# Fitting a minibinder to the helical face of an Hpt domain

The chemical problem at this site is a mixed surface. Leucine, isoleucine and phenylalanine side chains lie among acids, arginines and polar groups, so a binder has to cover hydrocarbon without stranding the hydrogen-bonding groups beside it. The target is an Hpt domain-containing protein from Jannaschia, and the binder is an 85-residue minibinder. All structures and binding effects here are model predictions, not experimental results.

Target sequence: MIDTDRLAELESEIGAEDLGFIIAIYLEEADEMLARIDAGLSDEDHARALHFLRSGALNIGLRGVARASAELENSRDVSVPEETARLRTLLEESRVRLGTLLDAA

Starting binder: SPFEEAMRRIKATFERWKDRLRTEEDLEALVRELLAVAIEYIYDAFPFGFEGASEEGDEEEREIEELIFEIVREARAEQKRRAAQ

The two are predicted to dock like this:
């Protein structure tokens, strides 16, 4: 779910407070991307949205979101509602876990 | 290149903001602008969607994101200096 080594690296570079800022903004952008996917995107824009989700998730240590986004980027065998429900669940679980990890600092 | 352009824009964005960083809202606005540049880079580097995803492209994305984190650290330091004035 969470890459704790990556989070520790980022925390040492910018501090927990500012890491929290970046994560909160990523999660807002991710929710907007999921809303765009729900509303319907061209195949190109859908792929770009999934790429954004994977790239940002890898960078801030959201390993579960990154895996799911990569899987969906390679093969969208599920419906859009199933796709976005899966990603939203992972994002919410990640948000809760990150809040616990960063508040403990 | 899209990479060099993104790096230039990120640095220029910080230069534009650094004399104005006084509040938490100023820092948040800066971070949002930096992320907008990163998103535009993805669109510029992948003009036909995900074609061309590669180790080299992943390294460039990582360098852009690392510069953003470095700038956030410097911006917080600047914001604290100005808030103390």
């Amino acid at each position: 779910m969470i890459d704790t080594d990556r989070l520790a690296e980022l925390e040492s570079e910018i501090g927990a407070e500012d890491l929290g800022f970046i994560i909160a903004i990523y999660l807002e952008e991710a929710d907007e991307m999921l809303a765009r996917i729900d509303a319907g995107l061209s195949d190109e824009d859908h792929a770009r949205a999934l790429h954004f989700l994977r790239s940002g998730a890898l960078n801030i240590g959201l390993r579960g979101v990154a895996r799911a986004s990569a899987e969906l980027e390679n093969s969208r065998d599920v419906s859009v509602p199933e796709e976005t429900a899966r990603l939203r669940t992972l994002l919410e679980e990640s948000r809760v876990r990150l809040g616990t990890l960063l508040d403990a600092a | 290149s899209p990479f060099e352009e993104a790096m230039r824009r990120i640095k220029a964005t910080f230069e534009r903001w650094k004399d104005r960083l006084r509040t938490e809202e100023d820092l948040e606005a800066l971070v949002r602008e930096l992320l907008a540049v990163a998103i535009e880079y993805i669109y510029d580097a992948f003009p036909f969607g995900f074609e061309g995803a590669s180790e080299e492209g992943d390294e460039e994305e990582r360098e852009i994101e690392e510069l953003i984190f470095e700038i956030v650290r410097e911006a917080r330091a600047e914001q604290k200096r100005r808030a103390a004035q």

The binder initially lays helix 2 along the target's Phe21, Ile25 and Phe52, the following loop beside Arg48, and helix 3 against Leu10, Ile14, Ile22 and Asn59. Each design is built from and compared with the best one so far, called the reference. Edited residues always belong to the binder.

## Gly49Gln

Gly49Gln, in the loop, is predicted to strengthen binding. The glycine only grazes the target's Arg48, and the glutamine has no lasting contact, so direct interactions do not explain the gain. Elsewhere, binder Tyr43 picks up the target's Met33 and Asp45, while binder Pro47 loses its backbone hydrogen bond to Arg48. A less flexible loop may seat the nearby helix differently. This design becomes the reference.

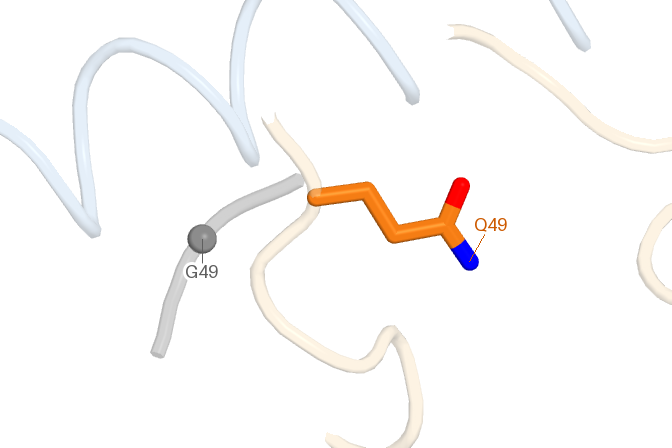
Gly49Gln, with the old binder laid onto the new pose and no target residue near enough to draw; close-ups show old side chains in gray, new ones in orange and target residues in blue. In every panel, a dashed line is a polar contact in that particular model; the discussion ignores those that don't recur across predictions.

## Phe69Tyr

With Phe69Tyr in helix 3, computed binding goes up. The ring still packs against the target's Leu10, Ile14, Ile22 and Asn59, and now also hydrogen-bonds to Asn59. Tyrosine plausibly suits a hydrophobic patch with a polar rim, since it offers both a ring and a hydroxyl. The edit is carried forward.

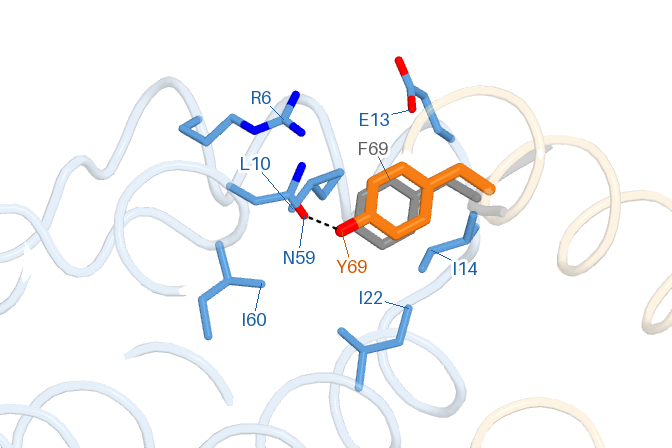
Phe69Tyr beside the target's Leu10, Ile14, Ile22 and Asn59.

## Ile42Pro

Ile42Pro, in helix 2, is predicted to be severely damaging. Isoleucine packs against the target's Phe52 and Ser55, whereas proline reaches only His51, and binder Tyr43 loses the target's Met33. Proline has no backbone NH to donate within a helix, so distortion probably compounds the lost packing.

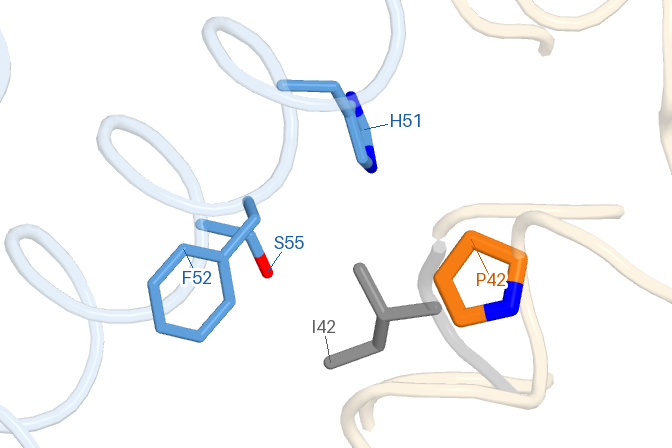
Ile42Pro with the target's His51, Phe52 and Ser55.

## Phe46Leu, Phe48Pro and Glu65Leu

The design combining Phe46Leu, Phe48Pro and Glu65Leu is expected to be a stronger binder. In the loop, Leu46 keeps the packing against the target's Arg48 and His51, gives up Ala47 and adds a backbone hydrogen bond to Arg48. Pro48 just brushes that arginine, replacing a phenylalanine with no stable contact. In helix 3, Leu65 still rests against the target's Asn59 but cannot make the glutamate's hydrogen bond.

Proline may stiffen the loop, and leucine may be easier to bury than a carboxylate, but the contributions cannot be separated. All three edits enter the reference.

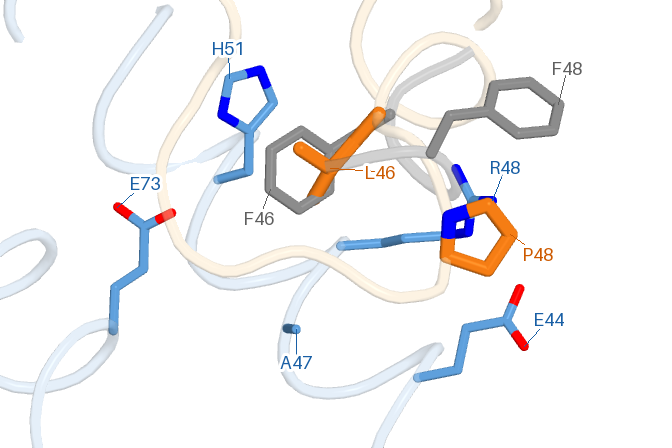
Phe46Leu and Phe48Pro near the target's Ala47, Arg48 and His51.

## Ile42Val, Glu66Asn and Arg73Lys

For Ile42Val, Glu66Asn and Arg73Lys together, the predicted effect is negative. The shorter Val42 touches the target's His51 instead of Phe52. Asn66 loses a salt bridge to the target's Arg6, though it also removes a negative charge near Glu13. Lys73, like the arginine, hardly reaches the target. Losing Phe52 echoes the proline design, but no edit is isolated here.

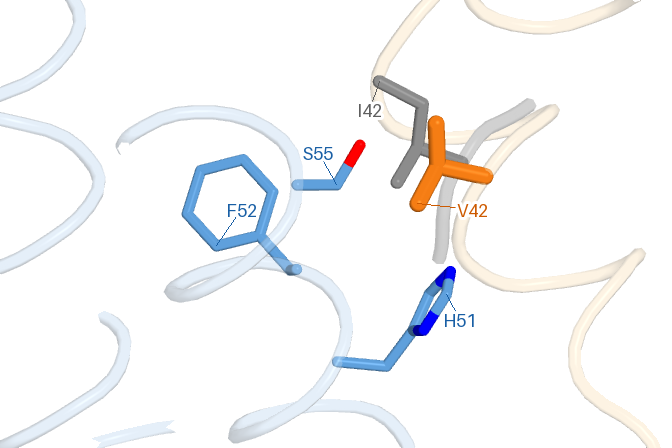
Ile42Val next to the target's His51, Phe52 and Ser55.

## Leu46Ser

Leu46Ser leaves computed binding about the same. Serine stops packing against the target's Arg48 but retains the backbone hydrogen bond to it and the contact with His51. This suggests that a large side chain is unnecessary at this loop position. The reference keeps leucine.

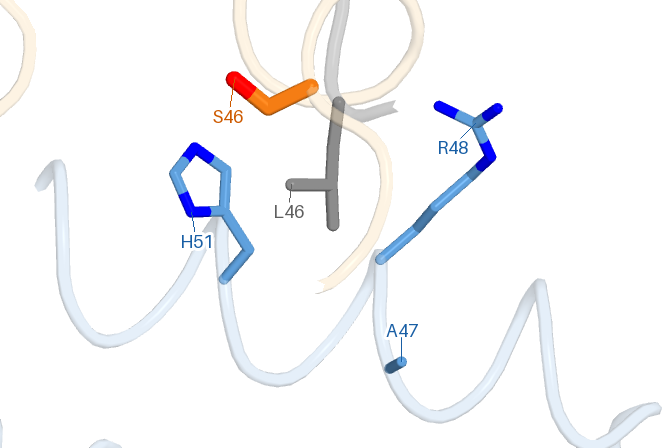
Leu46Ser with the target's Ala47, Arg48 and His51.

## Ile42His, Tyr69Trp and Arg73Ile

Ile42His, Tyr69Trp and Arg73Ile are together predicted to weaken binding sharply. His42 still contacts the target's Phe52, adding His51 and a backbone hydrogen bond to Arg48. Trp69 keeps the target's Ile22 and the Asn59 hydrogen bond, and gains Ile60, but leaves Leu10 and Ile14. Ile73 now packs against Ile14. A polar ring and a bulkier ring at two packing positions may disturb the fit, though the blame cannot be apportioned.

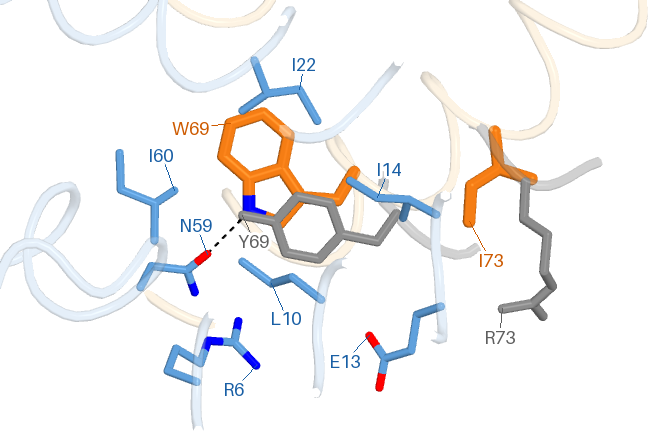
Tyr69Trp and Arg73Ile by the target's Leu10, Ile14, Ile22, Asn59 and Ile60.

## Glu24Lys, Leu65Asn and Glu66Asp

With Glu24Lys, Leu65Asn and Glu66Asp, computed binding goes down steeply. The complex has no reliable modelled arrangement, so the new contacts are unknown. In the reference, binder Glu24 sits near the target's like-charged Glu17, Leu65 packs against Asn59, and Glu66 pairs with Arg6. Lysine might look helpful beside an acid, but asparagine and aspartate are both poor helix formers and could unsettle helix 3.

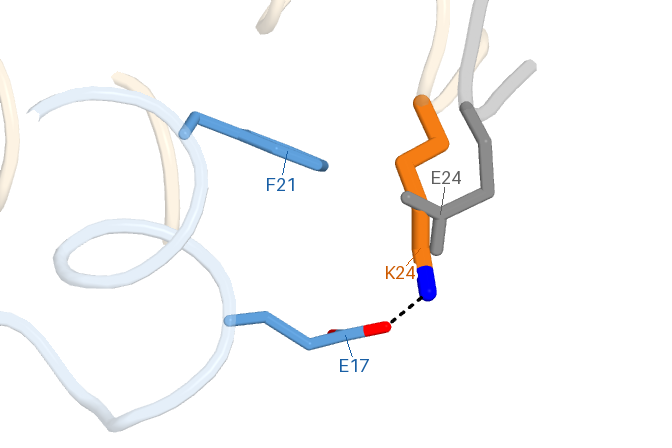
Glu24Lys with the target's Glu17 and Phe21.

## Val31Ala

Val31Ala, in helix 2, is expected to give a much weaker binder. Alanine still touches the target's Phe21, while binder Arg32 loses its contact with that ring. The contact changes are modest for so large an effect. Removing two methyl groups probably leaves this hydrophobic area underfilled.

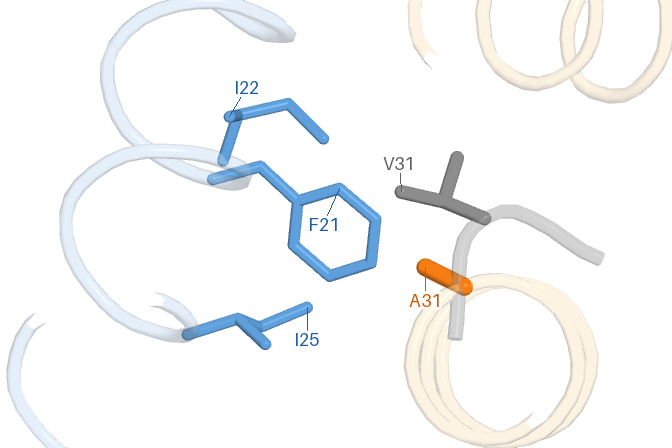
Val31Ala facing the target's Phe21, Ile22 and Ile25.

## Tyr69Phe

Tyr69Phe is predicted to be tolerated, with little change either way. Phenylalanine keeps the target's Leu10, Ile14 and Ile22 but loses all contact with Asn59. Given the earlier predicted gain from tyrosine, the hydroxyl's value may depend on its surroundings, which now include binder Leu65. Tyrosine stays in the reference.

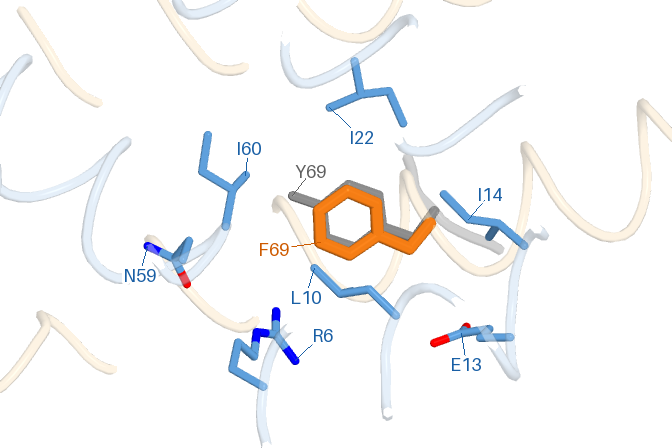
Tyr69Phe beside the target's Leu10, Ile14, Ile22 and Asn59.

## Arg32Lys, Tyr43Phe and Pro48Phe

The predicted effect of Arg32Lys, Tyr43Phe and Pro48Phe is strongly negative. Lys32 preserves the salt bridge to the target's Glu28 but loses arginine's packing against Phe21 and Ile25. Phe43 still lies against the target's Met33, Arg48 and Ala49, yet loses the hydrogen bond to Asp45 and the backbone one to Arg48. Phe48 touches the target's Ala47 and removes proline's constraint on the loop. Any of these changes could contribute.

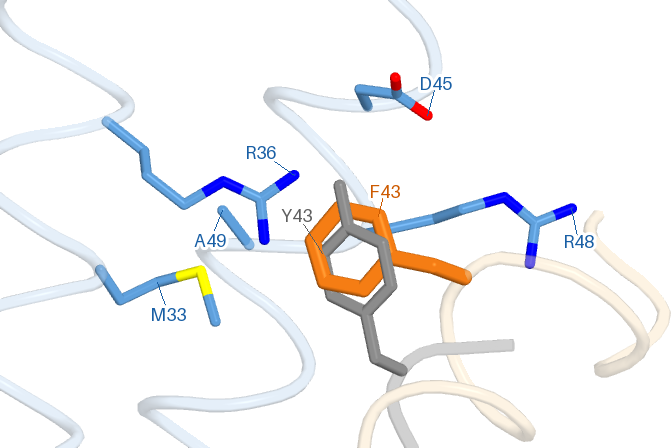
Tyr43Phe among the target's Met33, Arg36, Asp45, Arg48 and Ala49.

## Glu66Arg

Glu66Arg has essentially no predicted effect on binding. The glutamate pairs with the target's Arg6 but also sits near Glu13, while the arginine settles on neither. Attraction and repulsion may roughly cancel in the reference, which is retained.

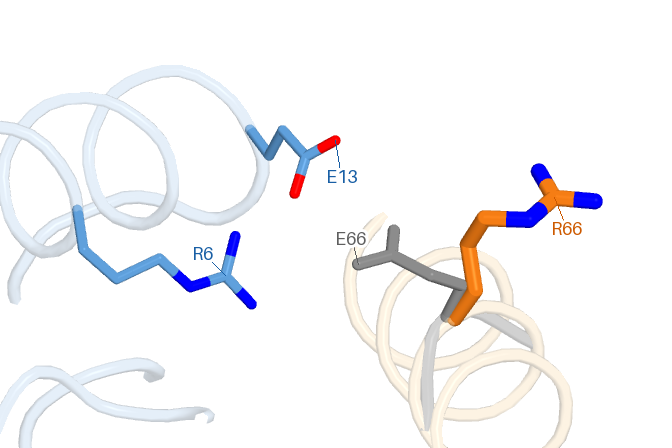
Glu66Arg near the target's Arg6 and Glu13.

## Tyr69Trp

Tyr69Trp on its own is predicted to weaken binding. Tryptophan keeps all of tyrosine's target partners, including the Asn59 hydrogen bond. The losses lie elsewhere: binder Arg32, Leu35 and Val72 part from the target's Phe21, Ile22 and Asp18, respectively. The larger ring may nudge both helices out of position, which new salt bridges to the target's Glu17 apparently do not offset.

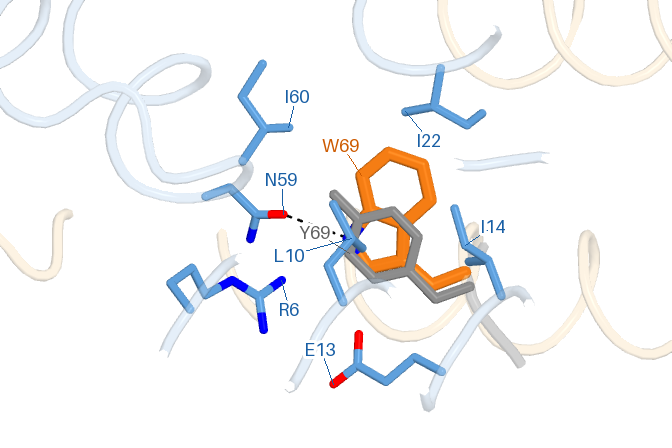
Tyr69Trp against the target's Leu10, Ile14, Ile22 and Asn59.

## Glu66Asn

With Glu66Asn alone, computed binding holds steady and the reference stands. Asparagine only skims the target's Arg6, so the salt bridge again looks dispensable. This shifts suspicion in the earlier combination toward Ile42Val or Arg73Lys.

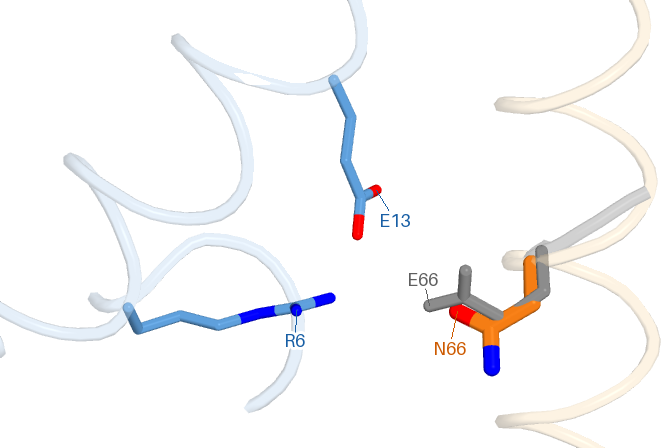
Glu66Asn with the target's Arg6 and Glu13.

## Arg73Gln

Arg73Gln, in helix 3, is predicted to be neutral. Arginine has only glancing contact with the target's Glu13 and Ile14, whereas glutamine hydrogen-bonds to the Glu13 backbone. At the interface edge, such a bond may simply replace one made to water. The edit is not kept.

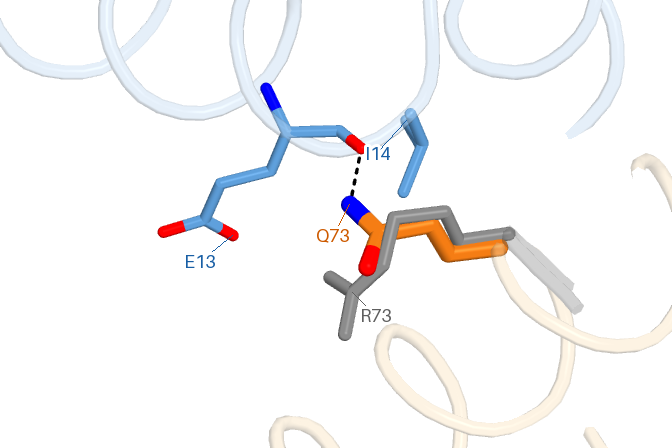
Arg73Gln beside the target's Glu13 and Ile14.

## Asp58Trp

Asp58Trp, also in helix 3, is predicted to be damaging. Aspartate has no persistent target contact, while tryptophan packs against the target's His51, Arg54, Ser55 and Leu58. Binder Arg32 meanwhile loses the target's Phe21. The added contacts do not explain the decline, although a bulky ring on this largely polar patch could disturb the fit elsewhere.

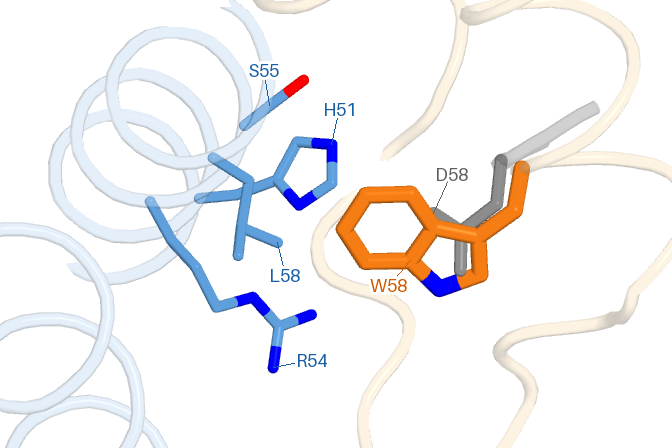
Asp58Trp with the target's His51, Arg54, Ser55 and Leu58.

## Arg32Tyr, Pro48Asn and Arg73His

Combining Arg32Tyr, Pro48Asn and Arg73His is expected to give a weaker binder. Tyr32 keeps the target's Ile25 but loses Phe21 and the Glu28 salt bridge. Asn48 makes no lasting contact, and His73 bonds to the target's Glu13 backbone, as glutamine did. Binder Tyr43 also loses its hydrogen bond to the target's Asp45. Positions 32 and 48 are the likelier causes, though neither is tested alone.

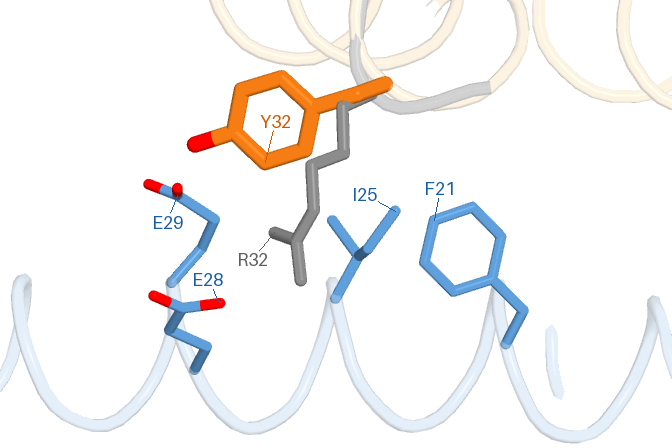
Arg32Tyr facing the target's Phe21, Ile25, Glu28 and Glu29.

## Asp58Gly, Leu65Val and Arg76Ile

With Asp58Gly, Leu65Val and Arg76Ile, all in helix 3, the predicted effect is strongly negative. No trustworthy placement of the binder emerges, so explanations are tentative. Isoleucine cannot make Arg76's salt bridge to the target's Asp18, and valine shortens the side chain that meets Asn59. Glycine and valine also favor helices less than the residues they replace.

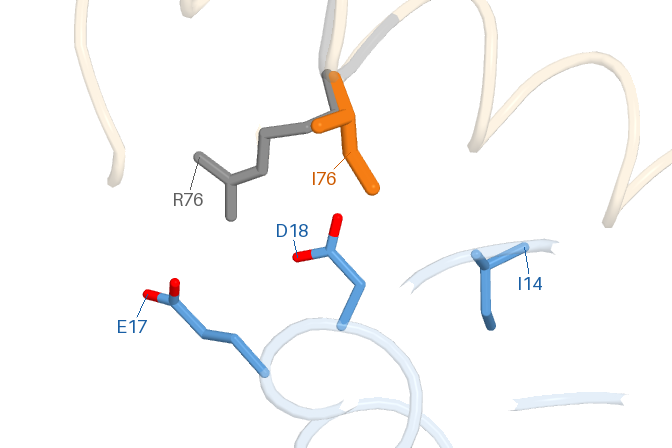
Arg76Ile, with the variant laid onto the reference pose, near the target's Ile14, Glu17 and Asp18.

## What this target wants from a binder

The best design carries Phe46Leu, Phe48Pro, Gly49Gln, Glu65Leu and Phe69Tyr. It is predicted to bind much more strongly than the starting binder, with a confidently modelled interface.

Final binder: SPFEEAMRRIKATFERWKDRLRTEEDLEALVRELLAVAIEYIYDALPPQFEGASEEGDEEEREILELIYEIVREARAEQKRRAAQ

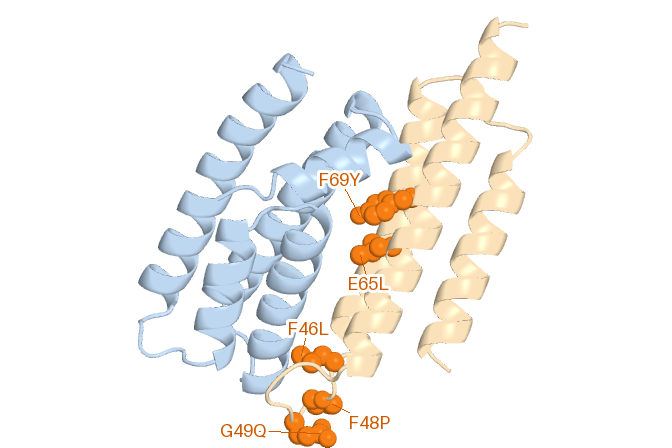
The final complex, with the target in pale blue, the binder in pale orange and side chains that differ from the start as orange spheres.

The predictions favor well-fitted hydrophobic side chains at the core of the interface: binder Val31 against the target's Phe21, Ile42 against Phe52, and tyrosine or phenylalanine at 69 over Leu10, Ile14 and Ile22. Binder Leu35 and Ile39 extend this surface but are untested.

Around that core, they favor keeping residues that both pack and make polar contacts: binder Arg32 at the target's Phe21, Ile25 and Glu28, and Tyr43 at Met33, Asp45 and Arg48. The evidence for these, as for binder Pro48, Leu65 and the Arg76 salt bridge, comes only from combined edits. The binder's loop does better with Gln49 than with glycine and presents its backbone to the target's Arg48, while positions 46, 66 and 73 accept the polar replacements tested singly.

The predictions argue against alanine at binder position 31, proline at 42, tryptophan at 58 or 69 and, more tentatively, several poor helix formers together in helix 3.